Side-chain swaps in a minibinder against Psb28

The target is the photosystem II reaction center Psb28 protein from Gloeobacterales.

Target sequence: MAVAQFLEGINEEITDIRVMASKYDTSRKTALIYIAAPKADLNQVMSFRMRDEEGEITVRDIRSKHLNGKFIGLEISHEMGSDAAWNRFYRFMERMGYA

Starting binder: HIEIYEGVVAGYSVEVENKNGRKIPLDFYIYEDEDGDLKVLVPSRLYEFDVDEDERDFRRHVREVLRDVGQDDEDEVDDIVEVLRELIRRYRRR

A model of the two together, with the target as the first chain:
Amino acid sequence: MAVAQFLEGINEEITDIRVMASKYDTSRKTALIYIAAPKADLNQVMSFRMRDEEGEITVRDIRSKHLNGKFIGLEISHEMGSDAAWNRFYRFMERMGYA
Amino acid sequence: HIEIYEGVVAGYSVEVENKNGRKIPLDFYIYEDEDGDLKVLVPSRLYEFDVDEDERDFRRHVREVLRDVGQDDEDEVDDIVEVLRELIRRYRRR
Repeated sequence: MAVAQFLEGINEEITDIRVMASKYDTSRKTALIYIAAPKADLNQVMSFRMRDEEGEITVRDIRSKHLNGKFIGLEISHEMGSDAAWNRFYRFMERMGYA
Repeated sequence: HIEIYEGVVAGYSVEVENKNGRKIPLDFYIYEDEDGDLKVLVPSRLYEFDVDEDERDFRRHVREVLRDVGQDDEDEVDDIVEVLRELIRRYRRR
């Protein structure tokens, strides 16, 4: 079973995933993961964990998103510098039903 | 859905200080779409704009991005516009 969590035991629902892929180095990708309605207490958010039977991916680059001064969610920036890292992340997304 | 932007040719990351003294990171990506058109994508603001818009509209888009994070300093708008336009010029000279 695959889960995405800011805090242990609290499953998050990913709203949208955008992948920025370099034209010049196709092994370099950044996944921008958007969560519009975080379930975790925002004051306690320190990292984002993507967990399945293969293990855990932890990302600490978490940014608040605002539109017209209003908080509209969190964005996680997951940088991947190799095909192996991308393939691992892609399998996680498949297990979550996003791919 | 996963949306993949495969034609990314440049990026610019900047920290801006909002009215409350917080430093907010902003990312601007320049990518070439399937038609060969260049776009500026600002993922944190969920929108993009065409690089060939006139100067007033290009500048307005950058200003709106900054205002959404609490920054209204026109010097910062100018600096970001200048960096983005230089990146676009460098790409187009190749």

All structures and binding effects described here are computed, not measured.

The first variant puts I2F+Y29I into the binder, and computed binding holds level. In the N-terminal loop, I2 rests against target I17, M93, Y98 and A99; phenylalanine trades the last two for V19 and Y90. In strand 3, isoleucine loses the contact Y29 makes with target M20, while binder H1 gains a backbone hydrogen bond to target I17. Gains and losses may cancel. The starting binder remains the parent sequence, the best so far, on which new swaps are made.

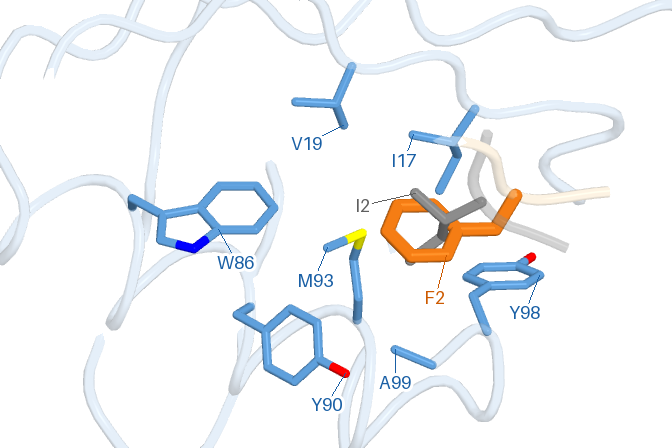
I2F, with the old side chain gray, the new one orange, and target residues including I17, Y90 and M93 blue. These views use one predicted model apiece and draw its polar contacts as dashes; the description keeps to bonds found in a majority of the models.

With I2K, computed binding goes down. The lysine cannot be placed reliably, but a charge probably suits the greasy patch around target I17 and M93 poorly.

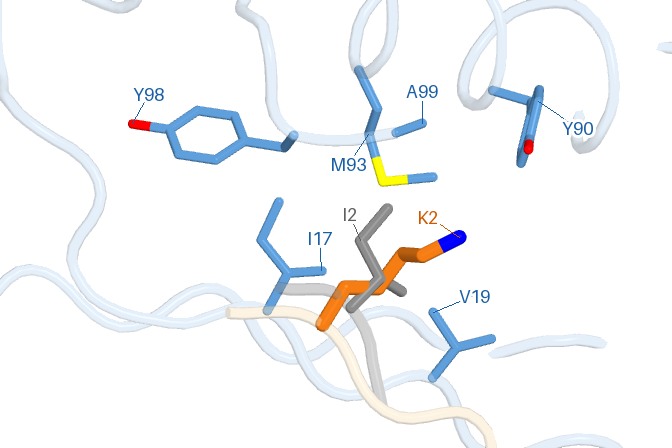
I2K beside target I17, M93, Y98 and A99.

Y29N+L41M is disfavored by the calculation. Binder Y29 and L41, on strands 3 and 4, both lean on target M20. The swaps may disturb this cover over the methionine, although the new geometry is uncertain and neither can be blamed alone.

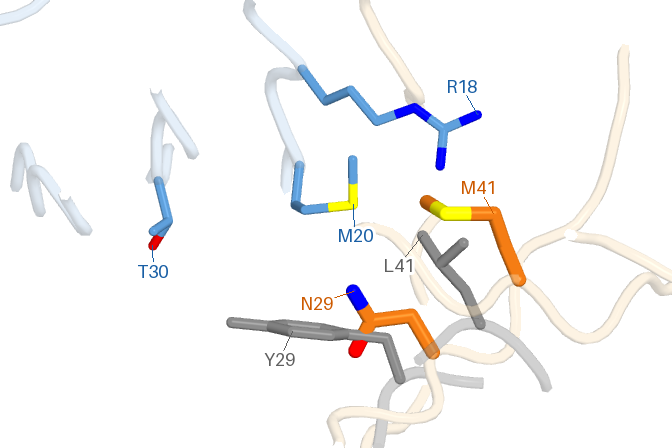
L41M and Y29N near target R18, M20 and T30.

V8E sends computed binding sharply down. In strand 2, V8 lies against target M20 and A21 and pairs its backbone with target A21 and K23. The variant's structure is uncertain, but burying a carboxylate beside that pairing would plausibly be costly.

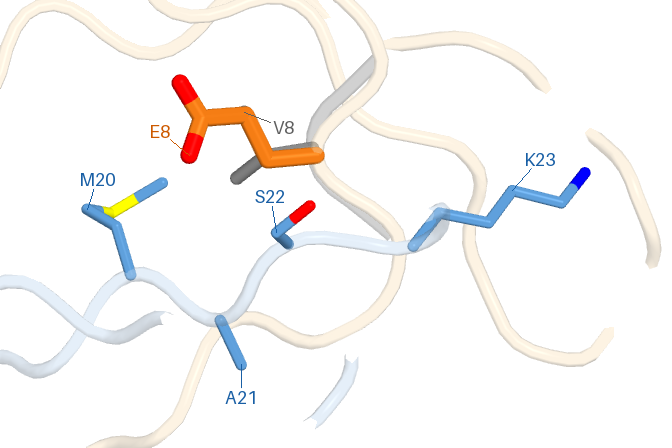
V8E with target M20, A21, S22 and K23.

Y91W+R94Q makes little difference to computed binding. Y91, in helix 2, hydrogen-bonds to target K23 and touches target Y24; tryptophan keeps the Y24 contact and moves its hydrogen bond there. In the tail, glutamine bonds to target Y24 as R94 does, so similar chemistry seems to serve.

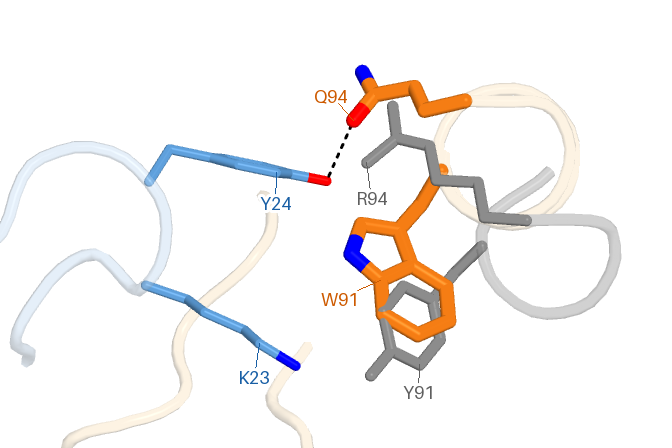
Y91W and R94Q next to target K23 and Y24.

The calculation favors E3R+R45V, which becomes the parent sequence. Position 3, in strand 1, keeps its backbone bonds to target I17 and V19. Loop residue 45 gives up a hydrogen bond to the backbone of target H66 and now only grazes target K65, H66 and L67. These contacts do not explain the gain.

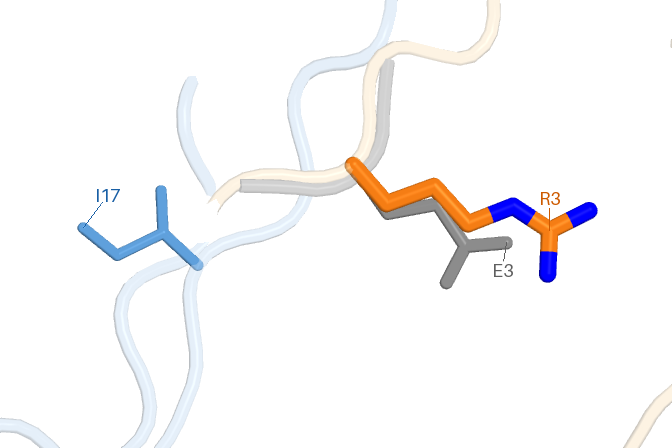
E3R alongside target I17.

Computed binding goes up with L46D, and the swap joins the parent sequence. In strand 5, leucine touches target I72, whereas aspartate forms salt bridges with target R18 and K65. The backbone hydrogen bond from binder P43 also shifts from target K65 to R18. Pairing with these positive charges appears to be worth more than the hydrophobic contact.

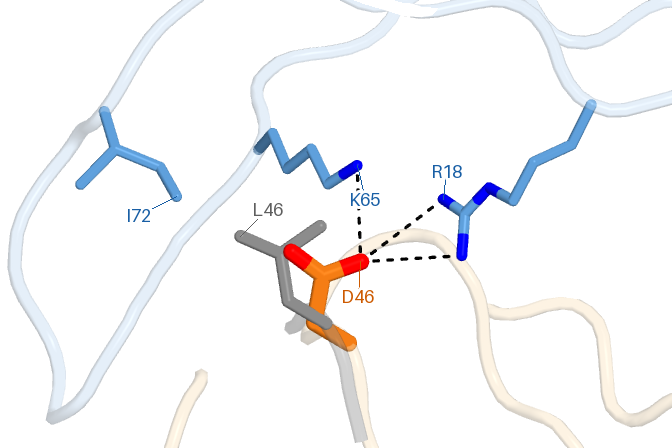
L46D among target R18, K65 and I72.

For I2M+A10D, computed binding is about the same, so the parent sequence stays. Methionine at position 2 keeps target I17 and exchanges M93 and A99 for V19, W86 and Y90, suggesting that this patch accepts different hydrophobic shapes. Position 10, in strand 2, has no lasting target contact either way.

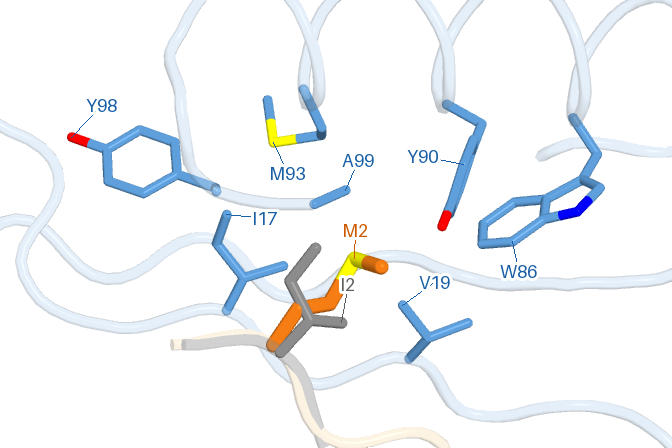
I2M facing target I17, V19, W86, Y90 and M93.

V9E is strongly disfavored by the calculation. In strand 2, valine nestles against target K23 and Y24. Glutamate touches and hydrogen-bonds to Y24 but loses K23, and binder Y91 no longer lies against target Y24. The new bond apparently cannot make up for disrupting this nonpolar cluster.

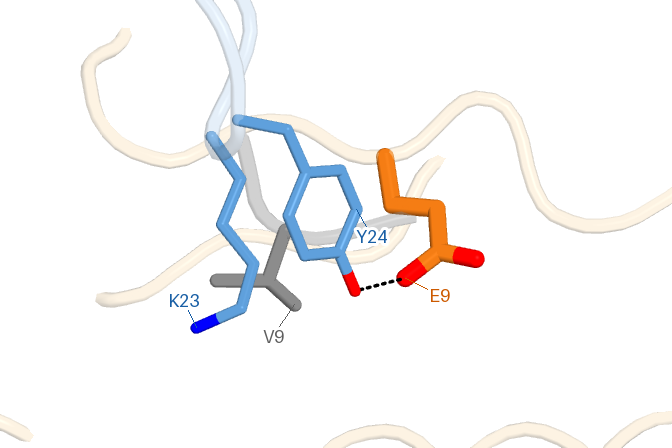
V9E beside target K23 and Y24.

With I4M+G11K, computed binding goes up, and both swaps enter the parent sequence. In strand 1, methionine meets target V19 just as isoleucine does. In strand 2, lysine reaches from a previously uninvolved position to form a salt bridge with target E79. That bridge is a tempting explanation, but neither swap is tested alone.

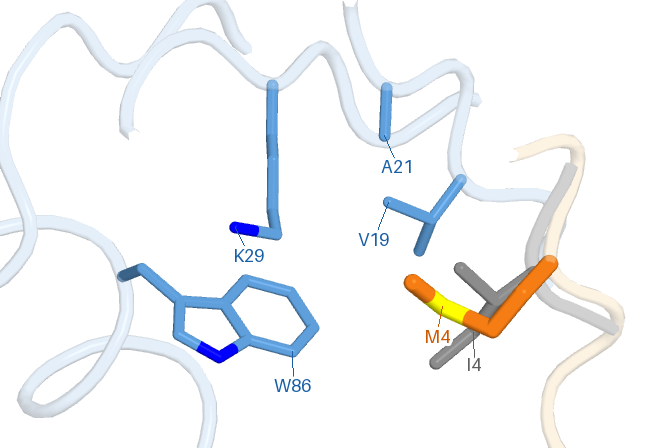
I4M with target V19, A21, K29 and W86.

The calculation is indifferent to L26F+E32Y, and neither swap is kept. Both sit in strand 3, where position 26 only brushes target R63 before and after. Tyrosine replaces the salt bridge between E32 and target K23 with a packing contact, and binder Y91 loses its hydrogen bond to that lysine. The bridge seems replaceable.

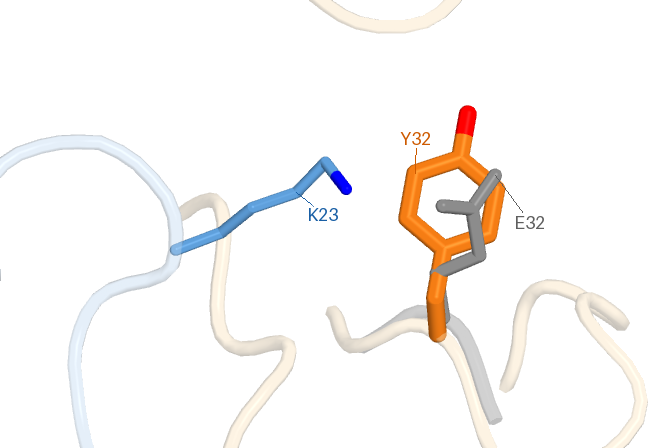
E32Y next to target K23.

E6K+P43I takes computed binding far down. Loop position 6 stays at the fringe of target A21, S22 and K23. At loop position 43, isoleucine retains contact with target L32 but loses the backbone hydrogen bond to target R18. The bridges from binder K11 to target E79 and binder D46 to target K65 also vanish. Proline's rigidity may hold this region in place, though E6K could contribute.

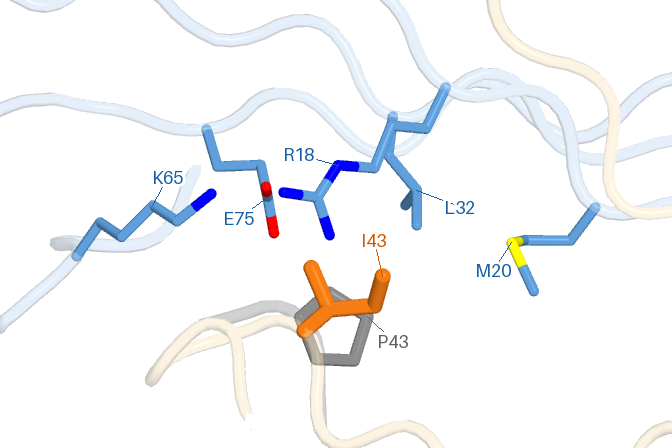
P43I near target R18, L32 and K65.

Under E32R+D46L, computed binding goes down. Arginine puts a positive charge beside target K23, where glutamate forms a salt bridge. Leucine touches target K65 and I72 but cannot make the aspartate's bridges to target R18 and K65. Since this undoes the favored L46D, position 46 is the likelier cause.

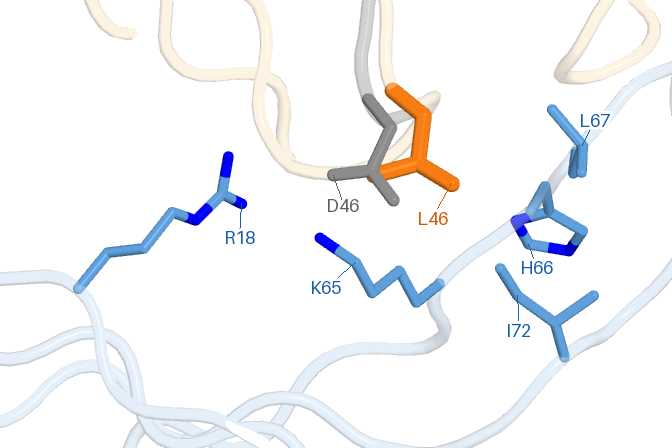
D46L among target R18, K65 and I72.

The calculation disfavors D27K. In strand 3, aspartate pairs with target R63. Lysine finds salt bridges to target D61 and E79, yet sits close to the positive R63, and binder D68 loses a backbone bond to target G69. The new pairs apparently fail to offset turning an attraction into a repulsion.

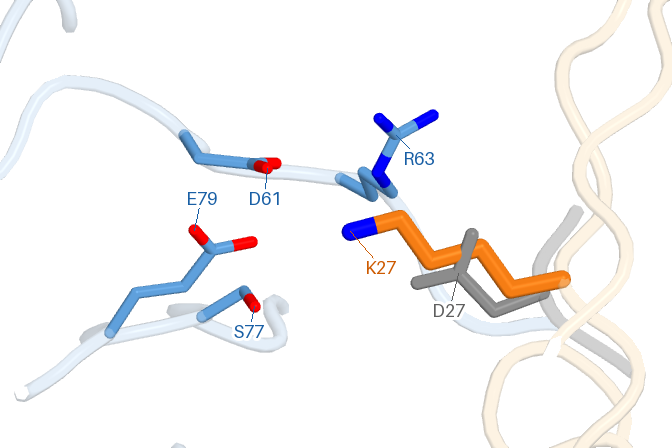
D27K with target D61, R63 and E79.

Y29L brings computed binding steeply down. Leucine still touches target M20, as tyrosine does, while binder Y91 loses its packing against target Y24. The broad ring may cover the methionine better. However, Y29I is tolerated alongside I2F, so either that partner compensates or the replacement's exact shape matters.

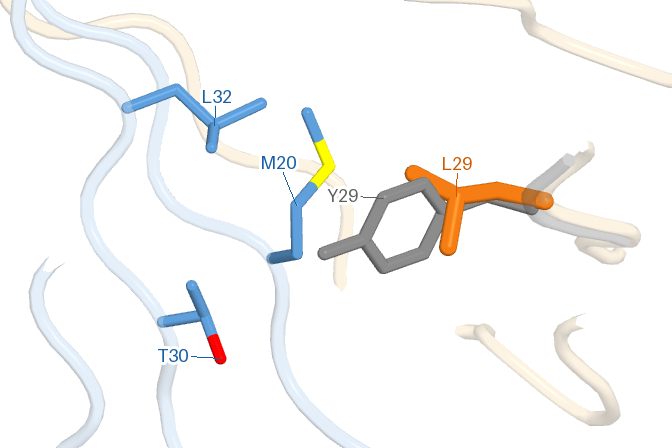
Y29L beside target M20, T30 and L32.

M4K+S44V leaves computed binding essentially unchanged and is not carried forward. Lysine at position 4 largely lets go of target V19. In the loop, valine keeps serine's backbone bond to target H66 and adds contact with target R63, while binder R3 gains a salt bridge to target D16. These gains could be masking a cost at position 4.

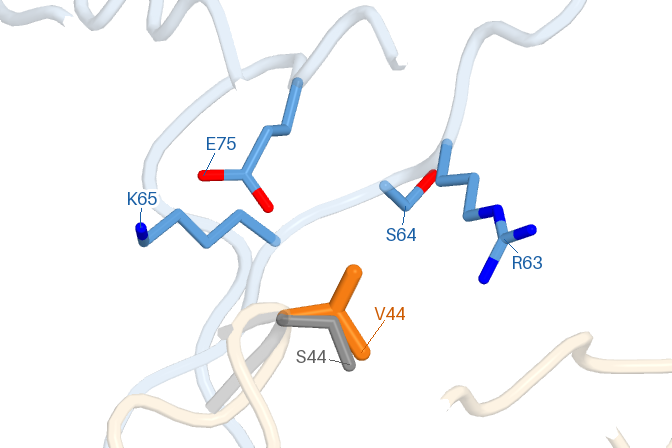
S44V near target R63, S64, K65 and E75.

P25N+E32R is neither favored nor disfavored by the calculation, and the parent sequence stands. In strand 3, asparagine lies against target R63 as proline does. R32 again replaces a salt bridge with a like charge near target K23. Tolerance here supports reading the E32R+D46L loss as mainly due to position 46.

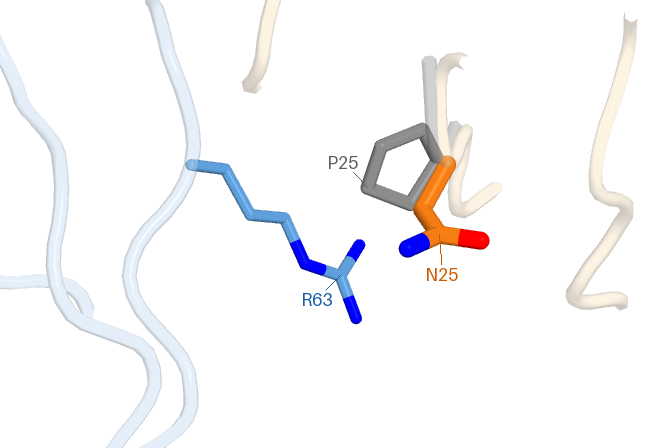
P25N alongside target R63.

With I2F+Y29R, computed binding goes down by a wide margin. Phenylalanine keeps target I17, V19 and M93 and adds W86, Y90 and A99, while arginine keeps target M20 and adds T30. The broader contact does not explain the loss. Other results at position 29 make arginine the suspect, perhaps because its charge sits against a methionine, but this variant does not isolate it.

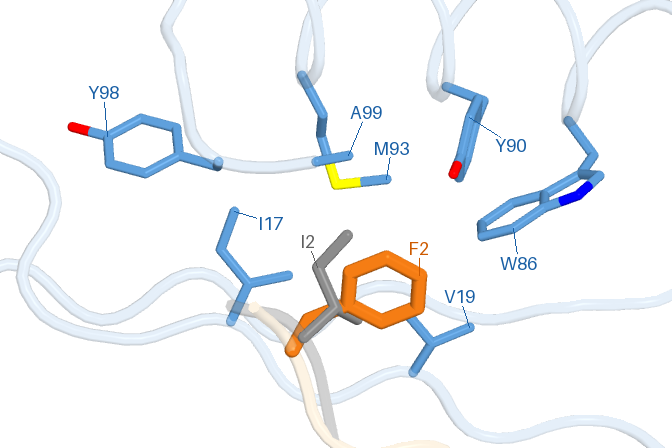
I2F facing target I17, V19, W86, Y90, M93 and A99.

The best design overall carries E3R+I4M+G11K+R45V+L46D. Its computed binding is far above that of the starting binder, and its interface is predicted with confidence.

Final sequence: HIRMYEGVVAKYSVEVENKNGRKIPLDFYIYEDEDGDLKVLVPSVDYEFDVDEDERDFRRHVREVLRDVGQDDEDEVDDIVEVLRELIRRYRRR

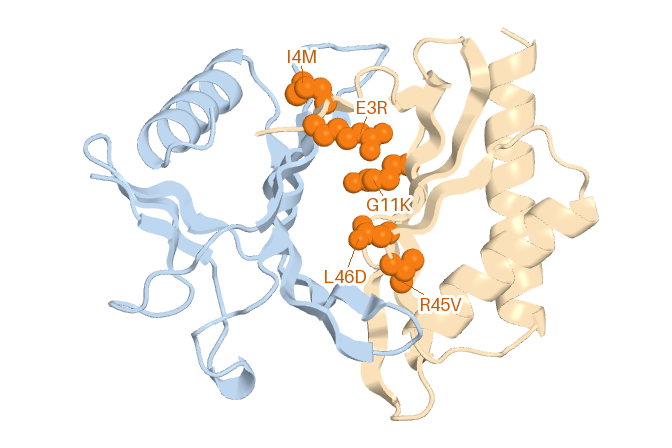
The whole final complex, with the target pale blue, the binder pale orange, and side chains that differ from the start as orange spheres.

The predictions favor a binder that pairs its backbone, through positions 3, 5 and 8, with the target stretch from I17 to K23, and surrounds that pairing with nonpolar side chains. That means a hydrophobic residue at binder position 2 for the patch around target I17 and M93, valines at 8 and 9 against target M20 through Y24, and tyrosine at 29 over target M20, with binder L41 alongside.

Around this core, the calculation prefers complementary charges: binder D27 for target R63, binder D46 for target R18 and K65, and possibly binder K11 for target E79. Binder P43 is probably worth keeping, while R3, M4, K11 and V45 are supported only as parts of paired swaps. Binder positions 25, 26, 32, 44, 91 and 94 look more forgiving, also on paired evidence. The predictions argue against lysine at binder position 2 or 27, glutamate at 8 or 9, and leucine at 29 or 46, even where the replacement offers a new hydrogen bond or salt bridge.